# Designing a minibinder for the AMP-binding protein of Leuconostoc mesenteroides

Target sequence: MSVLLDRLNKQLELHENEIQLIDVKSEIKLTGKETKEAIHLFREQFINQNIQRGDVVLIGLENSIWITIIEQALWGIGAIAHPVAETTGIKEILSEFTAYRYSGAIVSDRLRMELANQEILSERSFEVLSHLVNFFHSTALL

Starting binder sequence: QPIEFSDPGLRLFNIIYREAVAIKEEISDKEERKKVIREMLEDLARFTPGMKPLIETLMKIFL

Modelled complex:
Amino acid sequence: MSVLLDRLNKQLELHENEIQLIDVKSEIKLTGKETKEAIHLFREQFINQNIQRGDVVLIGLENSIWITIIEQALWGIGAIAHPVAETTGIKEILSEFTAYRYSGAIVSDRLRMELANQEILSERSFEVLSHLVNFFHSTALL
Amino acid sequence: QPIEFSDPGLRLFNIIYREAVAIKEEISDKEERKKVIREMLEDLARFTPGMKPLIETLMKIFL
């Protein structure tokens, strides 16, 4: 177990009833317990999609708490998280695909549409984030 | 107080910075805490590419 992951997990456990992540745009607030549970759910999704130790996953999402959760989920299975700003131009994103061999990509709808025209995404491109985000939003609104 | 993050690098910097401060408070022996902080930063370097400037900055602050 790495020092980094041990400390991040311990922080969530020590503050399980305290807010640890706040997403200003969506107004979602997660306790340490809820954050740990979200990380677990994303890790299960990545494992189900056969993301393995040493795999590199591109993250091209708008700034949110979900980037932090996805990063920790990937690190927890030994995968590599490569975040880029969602506003990055398509030309610069394509240069990343020549620099890295990505096993998967988690991207905004905007980037997904841009990349769909390029035939460059690996077979492991998926929209795991929208499944979990919709779940949390639906529960909070009802 | 809520913390706003404007980009992935700044968000990650703040998370690691807070952990490094906590290590300094928990470990009084200077050489021992530097060793732990260095290991944490080496873990970060393995986990996420493209963060070399962020990692170097944290090394200058804490090591």
């Amino acid at each position: 177990m790495s020092v980094l992951l041990d400390r991040l997990n311990k922080q969530l456990e020590l503050h399980e009833n305290e807010i640890q992540l706040i997403d200003v745009k969506s107004e979602i607030k997660l306790t340490g317990k809820e954050t740990k549970e979200a990380i677990h759910l994303f890790r299960e999704q990545f494992i189900n999609q056969n993301i393995q130790r040493g795999d590199v996953v591109l993250i091209g999402l708008e700034n949110s708490i979900w980037i932090t959760i996805i990063e920790q989920a990937l690190w927890g299975i030994g995968a590599i998280a490569h975040p880029v700003a969602e506003t990055t131009g398509i030309k610069e994103i394509l240069s990343e695909f020549t620099a890295y061999r990505y096993s998967g990509a988690i991207v905004s709808d905007r980037l997904r549409m841009e990349l769909a025209n390029q035939e460059i995404l690996s077979e492991r491109s998926f929209e795991v984030l929208s499944h979990l985000v919709n779940f949390f939003h639906s529960t909070a609104l009802l | 107080q809520p913390i706003e993050f404007s980009d992935p690098g700044l968000r990650l910097f703040n998370i690691i910075y807070r952990e490094a401060v906590a290590i300094k408070e928990e470990i009084s022996d200077k050489e021992e805490r530097k060793k732990v902080i260095r290991e944490m930063l080496e873990d970060l370097a393995r986990f996420t590419p493209g963060m070399k400037p962020l990692i170097e900055t944290l090394m200058k602050i804490f090591l």

All structures and effects on binding described here come from computation, not from experiment.

## Design 1

True or false: M40->I, in the binder's second helix, would cost it some of its binding to the target.

Result: True, binding is predicted to weaken, so the starting design remains the parent sequence. M40 rests against the target's L4. Isoleucine keeps that contact and adds target R7, but binder F47 loses touch with L4. The branched side chain may disturb neighboring packing in this setting.

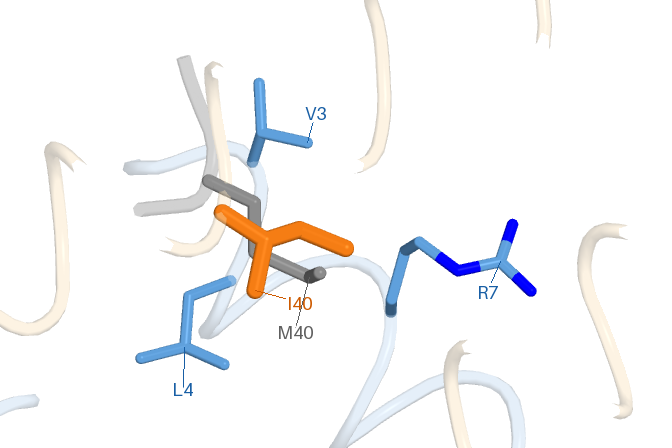
M40->I beside target V3, L4 and R7, with the old side chain gray, the new one orange and the target's residues blue. In every panel, a dashed line is a polar contact in that particular model; some don't hold up in repeat predictions, and the text doesn't count them.

## Design 2

Suppose L12->N were introduced into the binder's first helix. What would happen to its binding?

Result: Little change is predicted, and the parent sequence stays. L12 only grazes the target's W75, and asparagine only grazes target E71. With so little contact here, there is presumably little to lose.

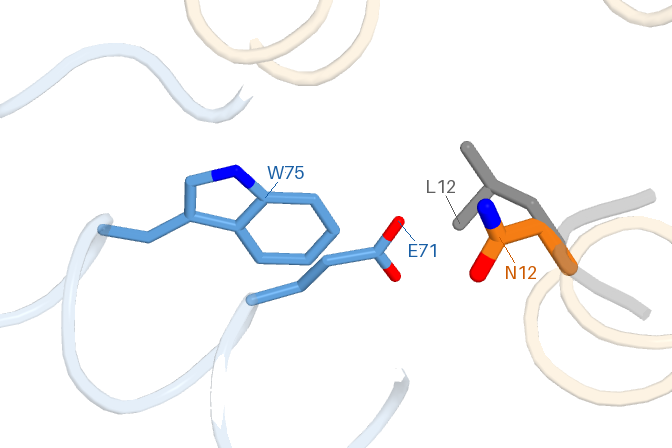
L12->N near target E71 and W75.

## Design 3

Were the binder to carry I23->L/M40->F, one substitution in each of its first two helices, how would it fare relative to the parent sequence?

Result: It is predicted to be on par, and neither substitution is kept. L23 lies against the target's R7 as isoleucine does. The larger F40 reaches target R7 and L8 as well as L4, but binder F47 loses its contacts with target S2, L4 and L5. These gains and losses may cancel.

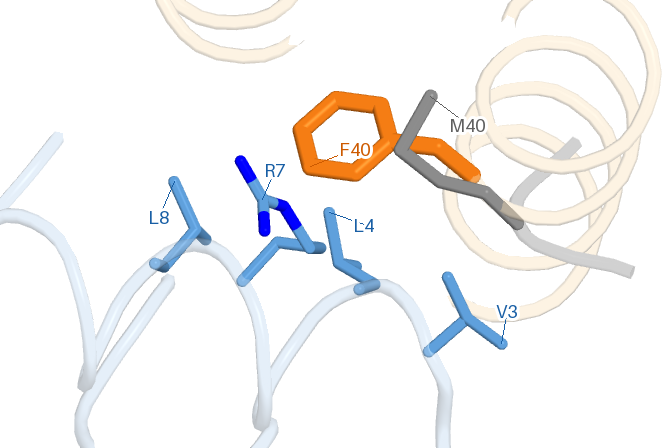
M40->F beside target V3, L4, R7 and L8.

## Design 4

What consequence does F47->I, in the binder's second helix, have for binding?

Result: Predicted binding becomes weaker, and F47 stays. The phenylalanine spans the target's S2, L4, L5 and W75, while its backbone hydrogen-bonds to target W75 and A81. Isoleucine preserves both bonds but packs against W75 alone. The lost reach may matter here, although these contacts need not be the whole explanation.

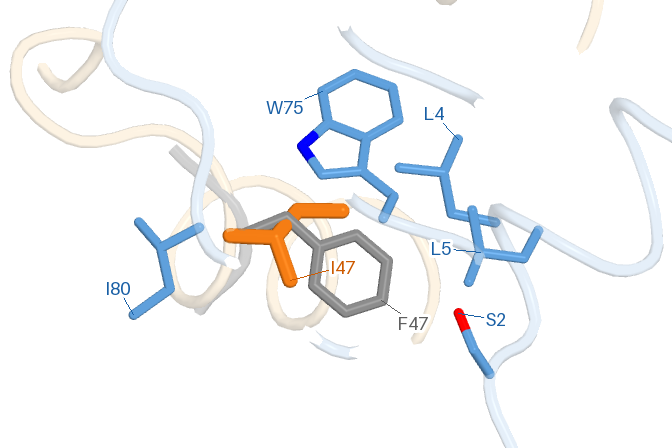
F47->I among target S2, L4, L5, W75 and I80.

## Design 5

Does P49->A, in the loop after the binder's second helix, strengthen its hold on the target?

Result: Yes, modelled binding strengthens, and this design becomes the parent sequence. Proline lies against the target's I80, H82 and Y100. Alanine gives up I80 but forms a backbone-to-backbone hydrogen bond with A81, in a target strand. Unlike proline, alanine has a backbone NH to donate, which plausibly explains the gain. Binder P8, L12 and M51 also settle against target V84, W75 and P83, respectively.

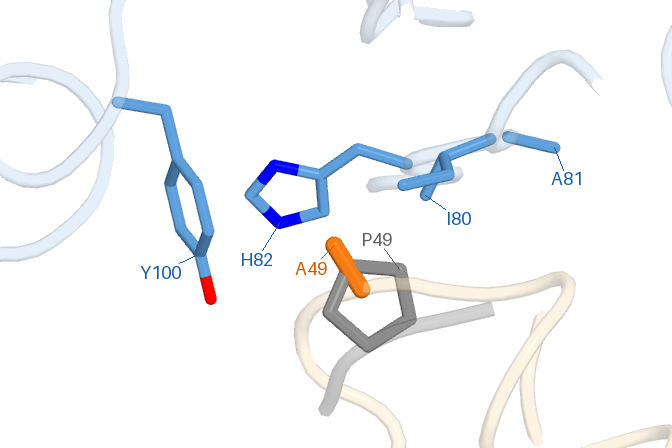
P49->A alongside target I80, A81, H82 and Y100.

## Design 6

True or false: L12->N, in the first helix of this new parent sequence, would cost the binder some of its binding.

Result: True, the prediction is a loss of binding, and leucine stays. Binder L12 now sits against the target's W75. Asparagine trades that contact for a hydrogen bond to target E71, while binder I16 and M51 lose target L4 and P83. A polar amide may be harder to accommodate now that this position lies closer to the tryptophan.

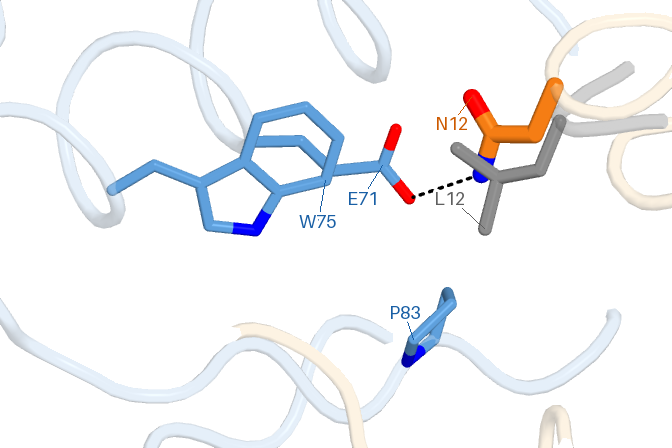
L12->N near target E71, W75 and P83.

## Design 7

Suppose the same binder position received L12->A. What would happen to binding?

Result: Probably little, according to the prediction, so the parent sequence is unchanged. Alanine makes no lasting contact with the target, and binder I16 loses target L4, though binder R18 gains a hydrogen bond to target Q20. Since leucine's contact with target W75 can be spared, asparagine's cost in design 6 more likely reflects its polarity than that lost contact.

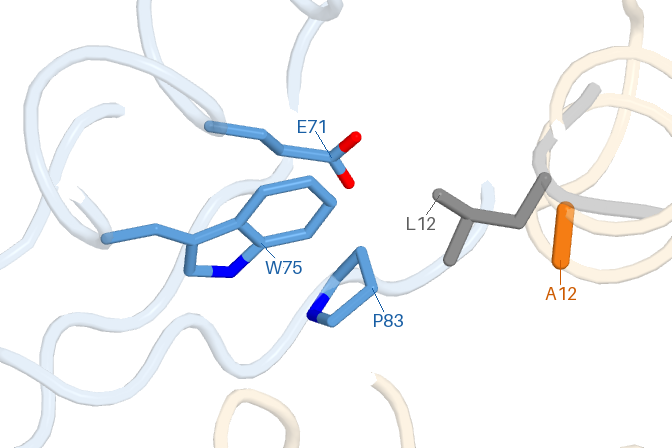
L12->A near target E71, W75 and P83.

## Design 8

Were the binder to carry M40->I/F47->E, both in its second helix, how would it compare with the parent sequence?

Result: It is expected to bind about equally, and the pair is not adopted. I40 touches the target's V3 as well as L4. E47 loses the ring's contacts with target L4 and L5, but hydrogen-bonds to S2 and keeps the W75 contact and both backbone bonds. New contacts between the binder's N-terminus and target I19 and Q20 may compensate, so an aromatic ring at 47 is not always required.

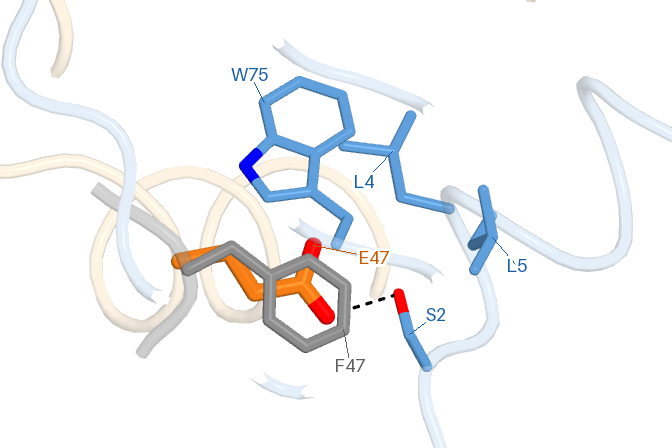
F47->E among target S2, L4, L5 and W75.

## Design 9

What consequence does E19->R, in the binder's first helix, have for binding?

Result: Essentially none is predicted, and E19 stays. Glutamate forms a salt bridge with the target's R7. Arginine gives that up, instead lying against target L8 and Q11 and hydrogen-bonding to Q11. Its long side chain seems to find enough alternative contact to offset the charge reversal.

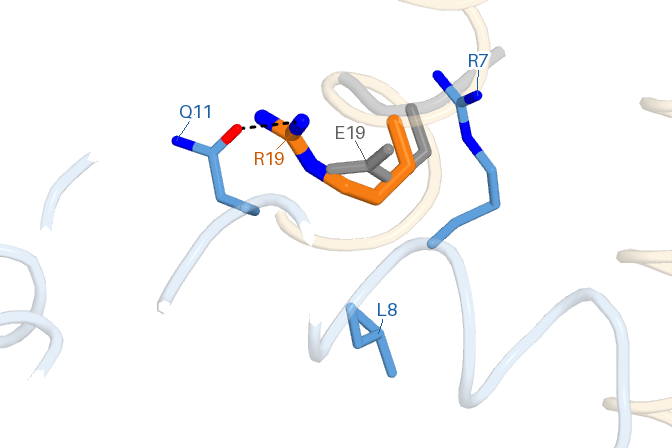
E19->R beside target R7, L8 and Q11.

## Design 10

Does E19->D/E26->P, both in the binder's first helix, strengthen its hold on the target?

Result: No, predicted binding gets far weaker, and the parent sequence stands. Both glutamates form salt bridges with the target's R7, and both bridges disappear. The shorter D19 makes only a backbone hydrogen bond with R7, and P26 has no consistent target contact. Binder P8 also leaves target P83, V84 and A85. Proline may distort the helix too, but the damage cannot be assigned to either substitution alone.

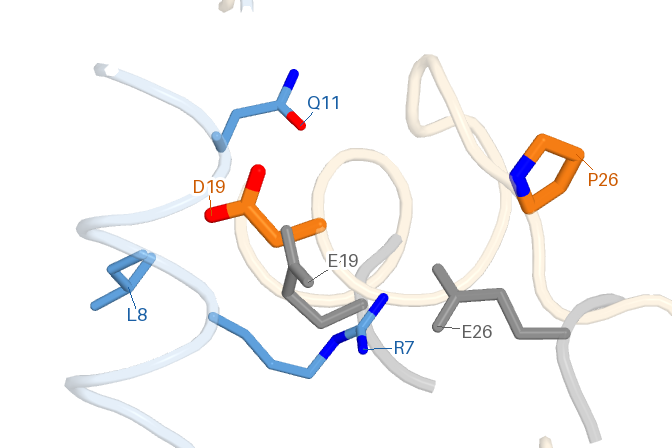
E19->D/E26->P near target R7, L8 and Q11.

## Design 11

True or false: R11->S/D43->E, in the binder's first and second helices respectively, would cost it some of its binding.

Result: True, computed binding drops, and neither substitution is kept. R11 lies against the target's I67 and forms a salt bridge with E71, whereas serine is too short to keep either. E43 preserves aspartate's hydrogen bonds to the backbone of target V3 and L4 and adds one to S2. The contacts make R11->S the likelier cause, but the two substitutions are not tested separately.

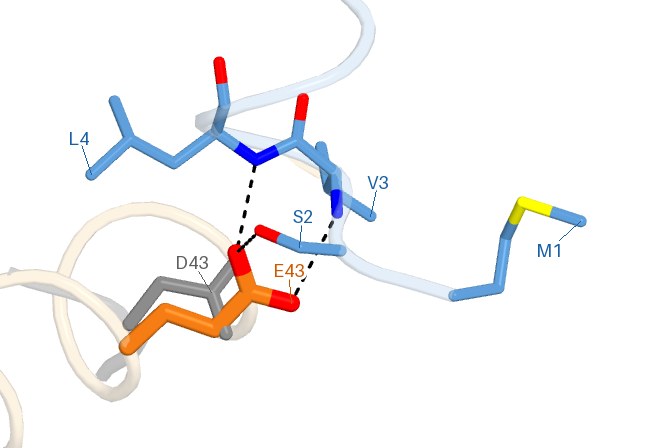
D43->E beside target M1, S2, V3 and L4.

## Design 12

Suppose E26->R were introduced into the binder's first helix. What would happen to its binding?

Result: It is predicted to weaken, so E26 stays. The salt bridge to the target's R7 gives way to two positive charges close together, which probably repel. Binder P8 also loses target P83 and V84, and binder L12 loses target W75. Unlike arginine at position 19, R26 finds no replacement hydrogen bond.

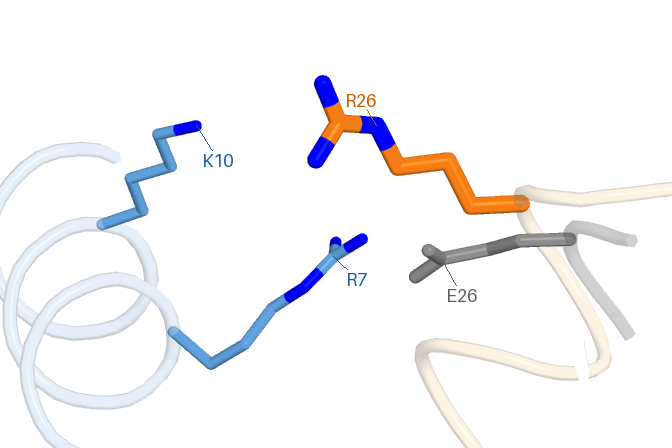
E26->R near target R7 and K10.

## Design 13

Were the binder to carry P8->G/F47->V, in its first and second helices respectively, how would it fare against the parent sequence?

Result: The two are likely on par in the prediction, and the parent sequence is retained. Glycine loses proline's contacts with the target's P83, V84 and A85 and merely brushes N63. V47, like isoleucine in design 4, keeps only the target W75 contact and the two backbone bonds. The binder's N-terminus gains contacts with target I19 and Q20, but these also appear in the weaker design 11, so the contacts do not fully explain this tolerance.

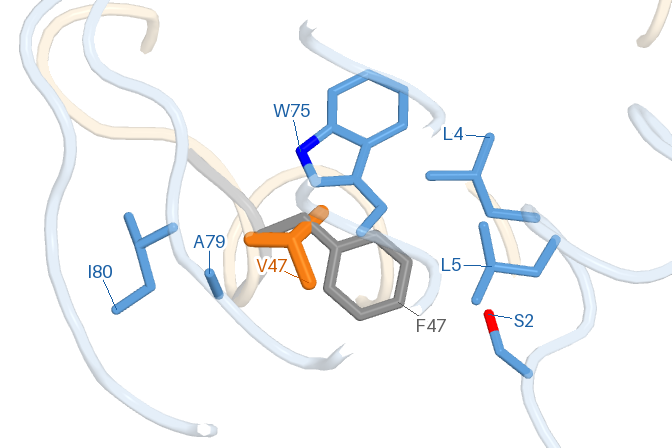
F47->V among target S2, L4, L5, W75, A79 and I80.

## Design 14

What consequence does S6->K, in the loop before the binder's first helix, have for binding?

Result: Modelled binding is about the same, and serine stays. Both side chains only skim the target's A85. The position appears too peripheral for the added length and charge to matter.

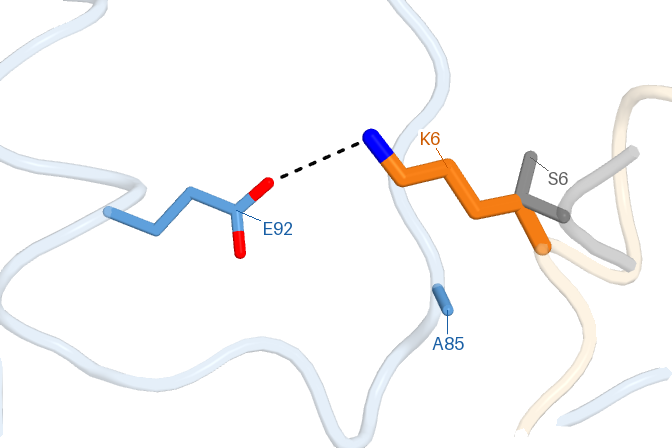
S6->K near target A85 and E92.

## Design 15

Does R11->K, in the binder's first helix, strengthen its hold on the target?

Result: No, predicted binding stays roughly where it is, and R11 remains. Lysine loses the salt bridge with the target's E71 and makes only glancing contact with N63, S64 and T68, while binder P8 takes over the contact with target I67. The salt bridge therefore seems dispensable, at least when a long, positive side chain remains.

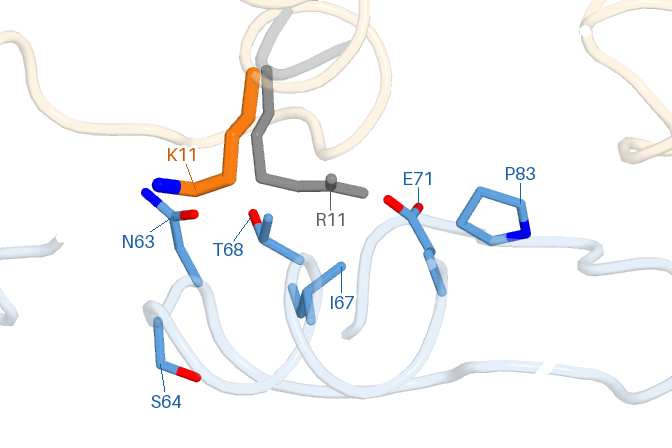
R11->K among target N63, S64, I67, T68, E71 and P83.

## Design 16

True or false: A22->R/M40->I, in the binder's first and second helices respectively, would cost it some of its binding.

Result: False; it gains predicted binding, and both substitutions enter the parent sequence. A22 hardly reaches the target's R7, whereas arginine extends to target Q11, lying against it and forming a hydrogen bond. I40 broadens methionine's contact with target L4 to include V3 and R7. M40->I alone is unfavorable in design 1, which makes R22 a tempting explanation. However, that design still has P49, and A22->R is never tested alone, so the credit belongs to the pair.

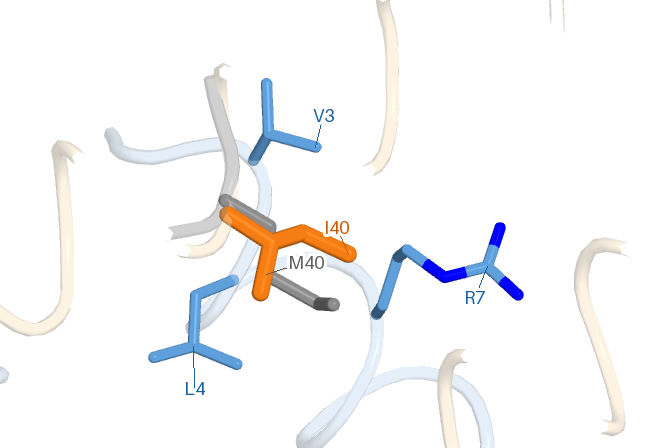
M40->I beside target V3, L4 and R7.

## Design 17

Suppose I15->M/L44->F were introduced into the binder's first and second helices, respectively. What would happen to its binding?

Result: Hardly any change is expected, and the pair is left out. M15 keeps isoleucine's contact with the target's L8 and adds W75. F44 touches target L4 and W75, just as leucine does. This hydrophobic patch seems to accept other nonpolar shapes without rewarding extra bulk.

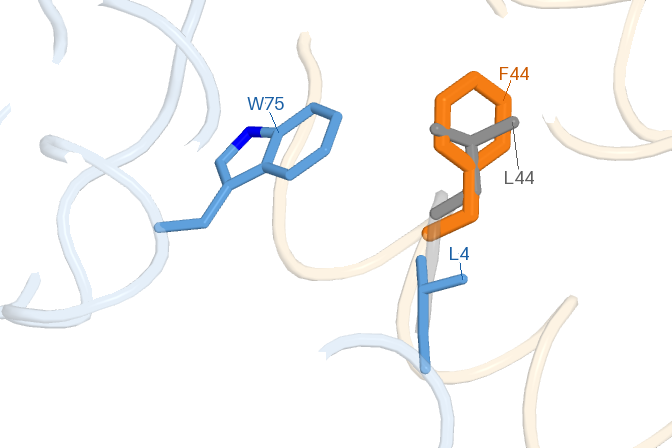
L44->F against target L4 and W75.

## Design 18

Were the binder to carry L12->N in its first helix, now alongside R22, I40 and A49, how would it fare relative to the parent sequence?

Result: It is predicted to fare worse, and L12 stays. Leucine's packing against the target's W75 is replaced by faint contact with E71 and W75, and binder L44 loses target L4. As in design 6, a polar group seems poorly suited to the edge of this hydrophobic patch.

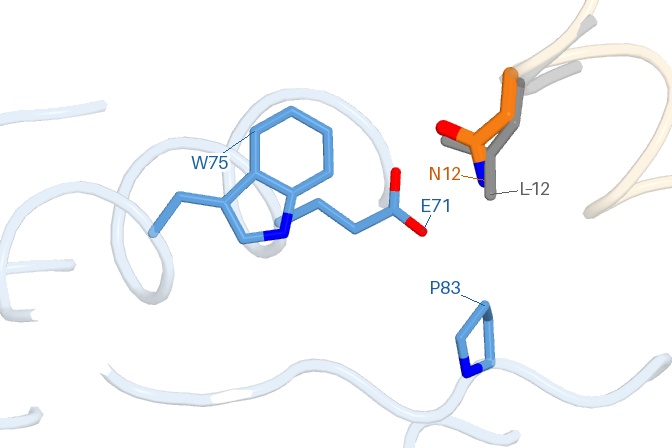
L12->N near target E71, W75 and P83.

## What this target wants from a binder

The best design overall is design 16, which carries A22->R/M40->I/P49->A. Its interface is modelled with confidence, and its predicted binding is far better than that of the starting design.

Final binder sequence: QPIEFSDPGLRLFNIIYREAVRIKEEISDKEERKKVIREILEDLARFTAGMKPLIETLMKIFL

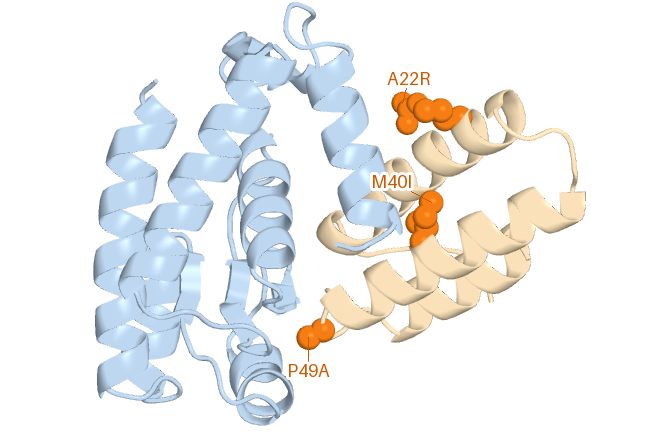
The final complex, with the target pale blue, the binder pale orange and the side chains that differ from the start as orange spheres.

The predictions favor nonpolar side chains at binder positions 12, 15, 16, 40, 44 and 47, covering the target's V3, L4, L8 and W75. Extra bulk brings no clear benefit. Phenylalanine is the safest choice at 47, since its replacements break even only alongside another substitution. Binder D43 adds hydrogen bonds to the backbone of target V3 and L4.

Along the target's first helix, the predictions favor glutamate at binder 26 opposite R7, and a long side chain, glutamate or arginine, at 19. R22, which reaches target Q11, is favored together with I40. At binder 11, facing target I67 and E71, arginine and lysine serve about equally.

At the target's strand, they favor alanine at binder 49, whose backbone can join that of binder 47 in hydrogen-bonding to target A81.

The choices predicted to weaken binding, and so best avoided, are proline at 49, arginine at 26, isoleucine alone at 47, asparagine at 12 once that position meets target W75, and the pairs R11->S/D43->E and, above all, E19->D/E26->P.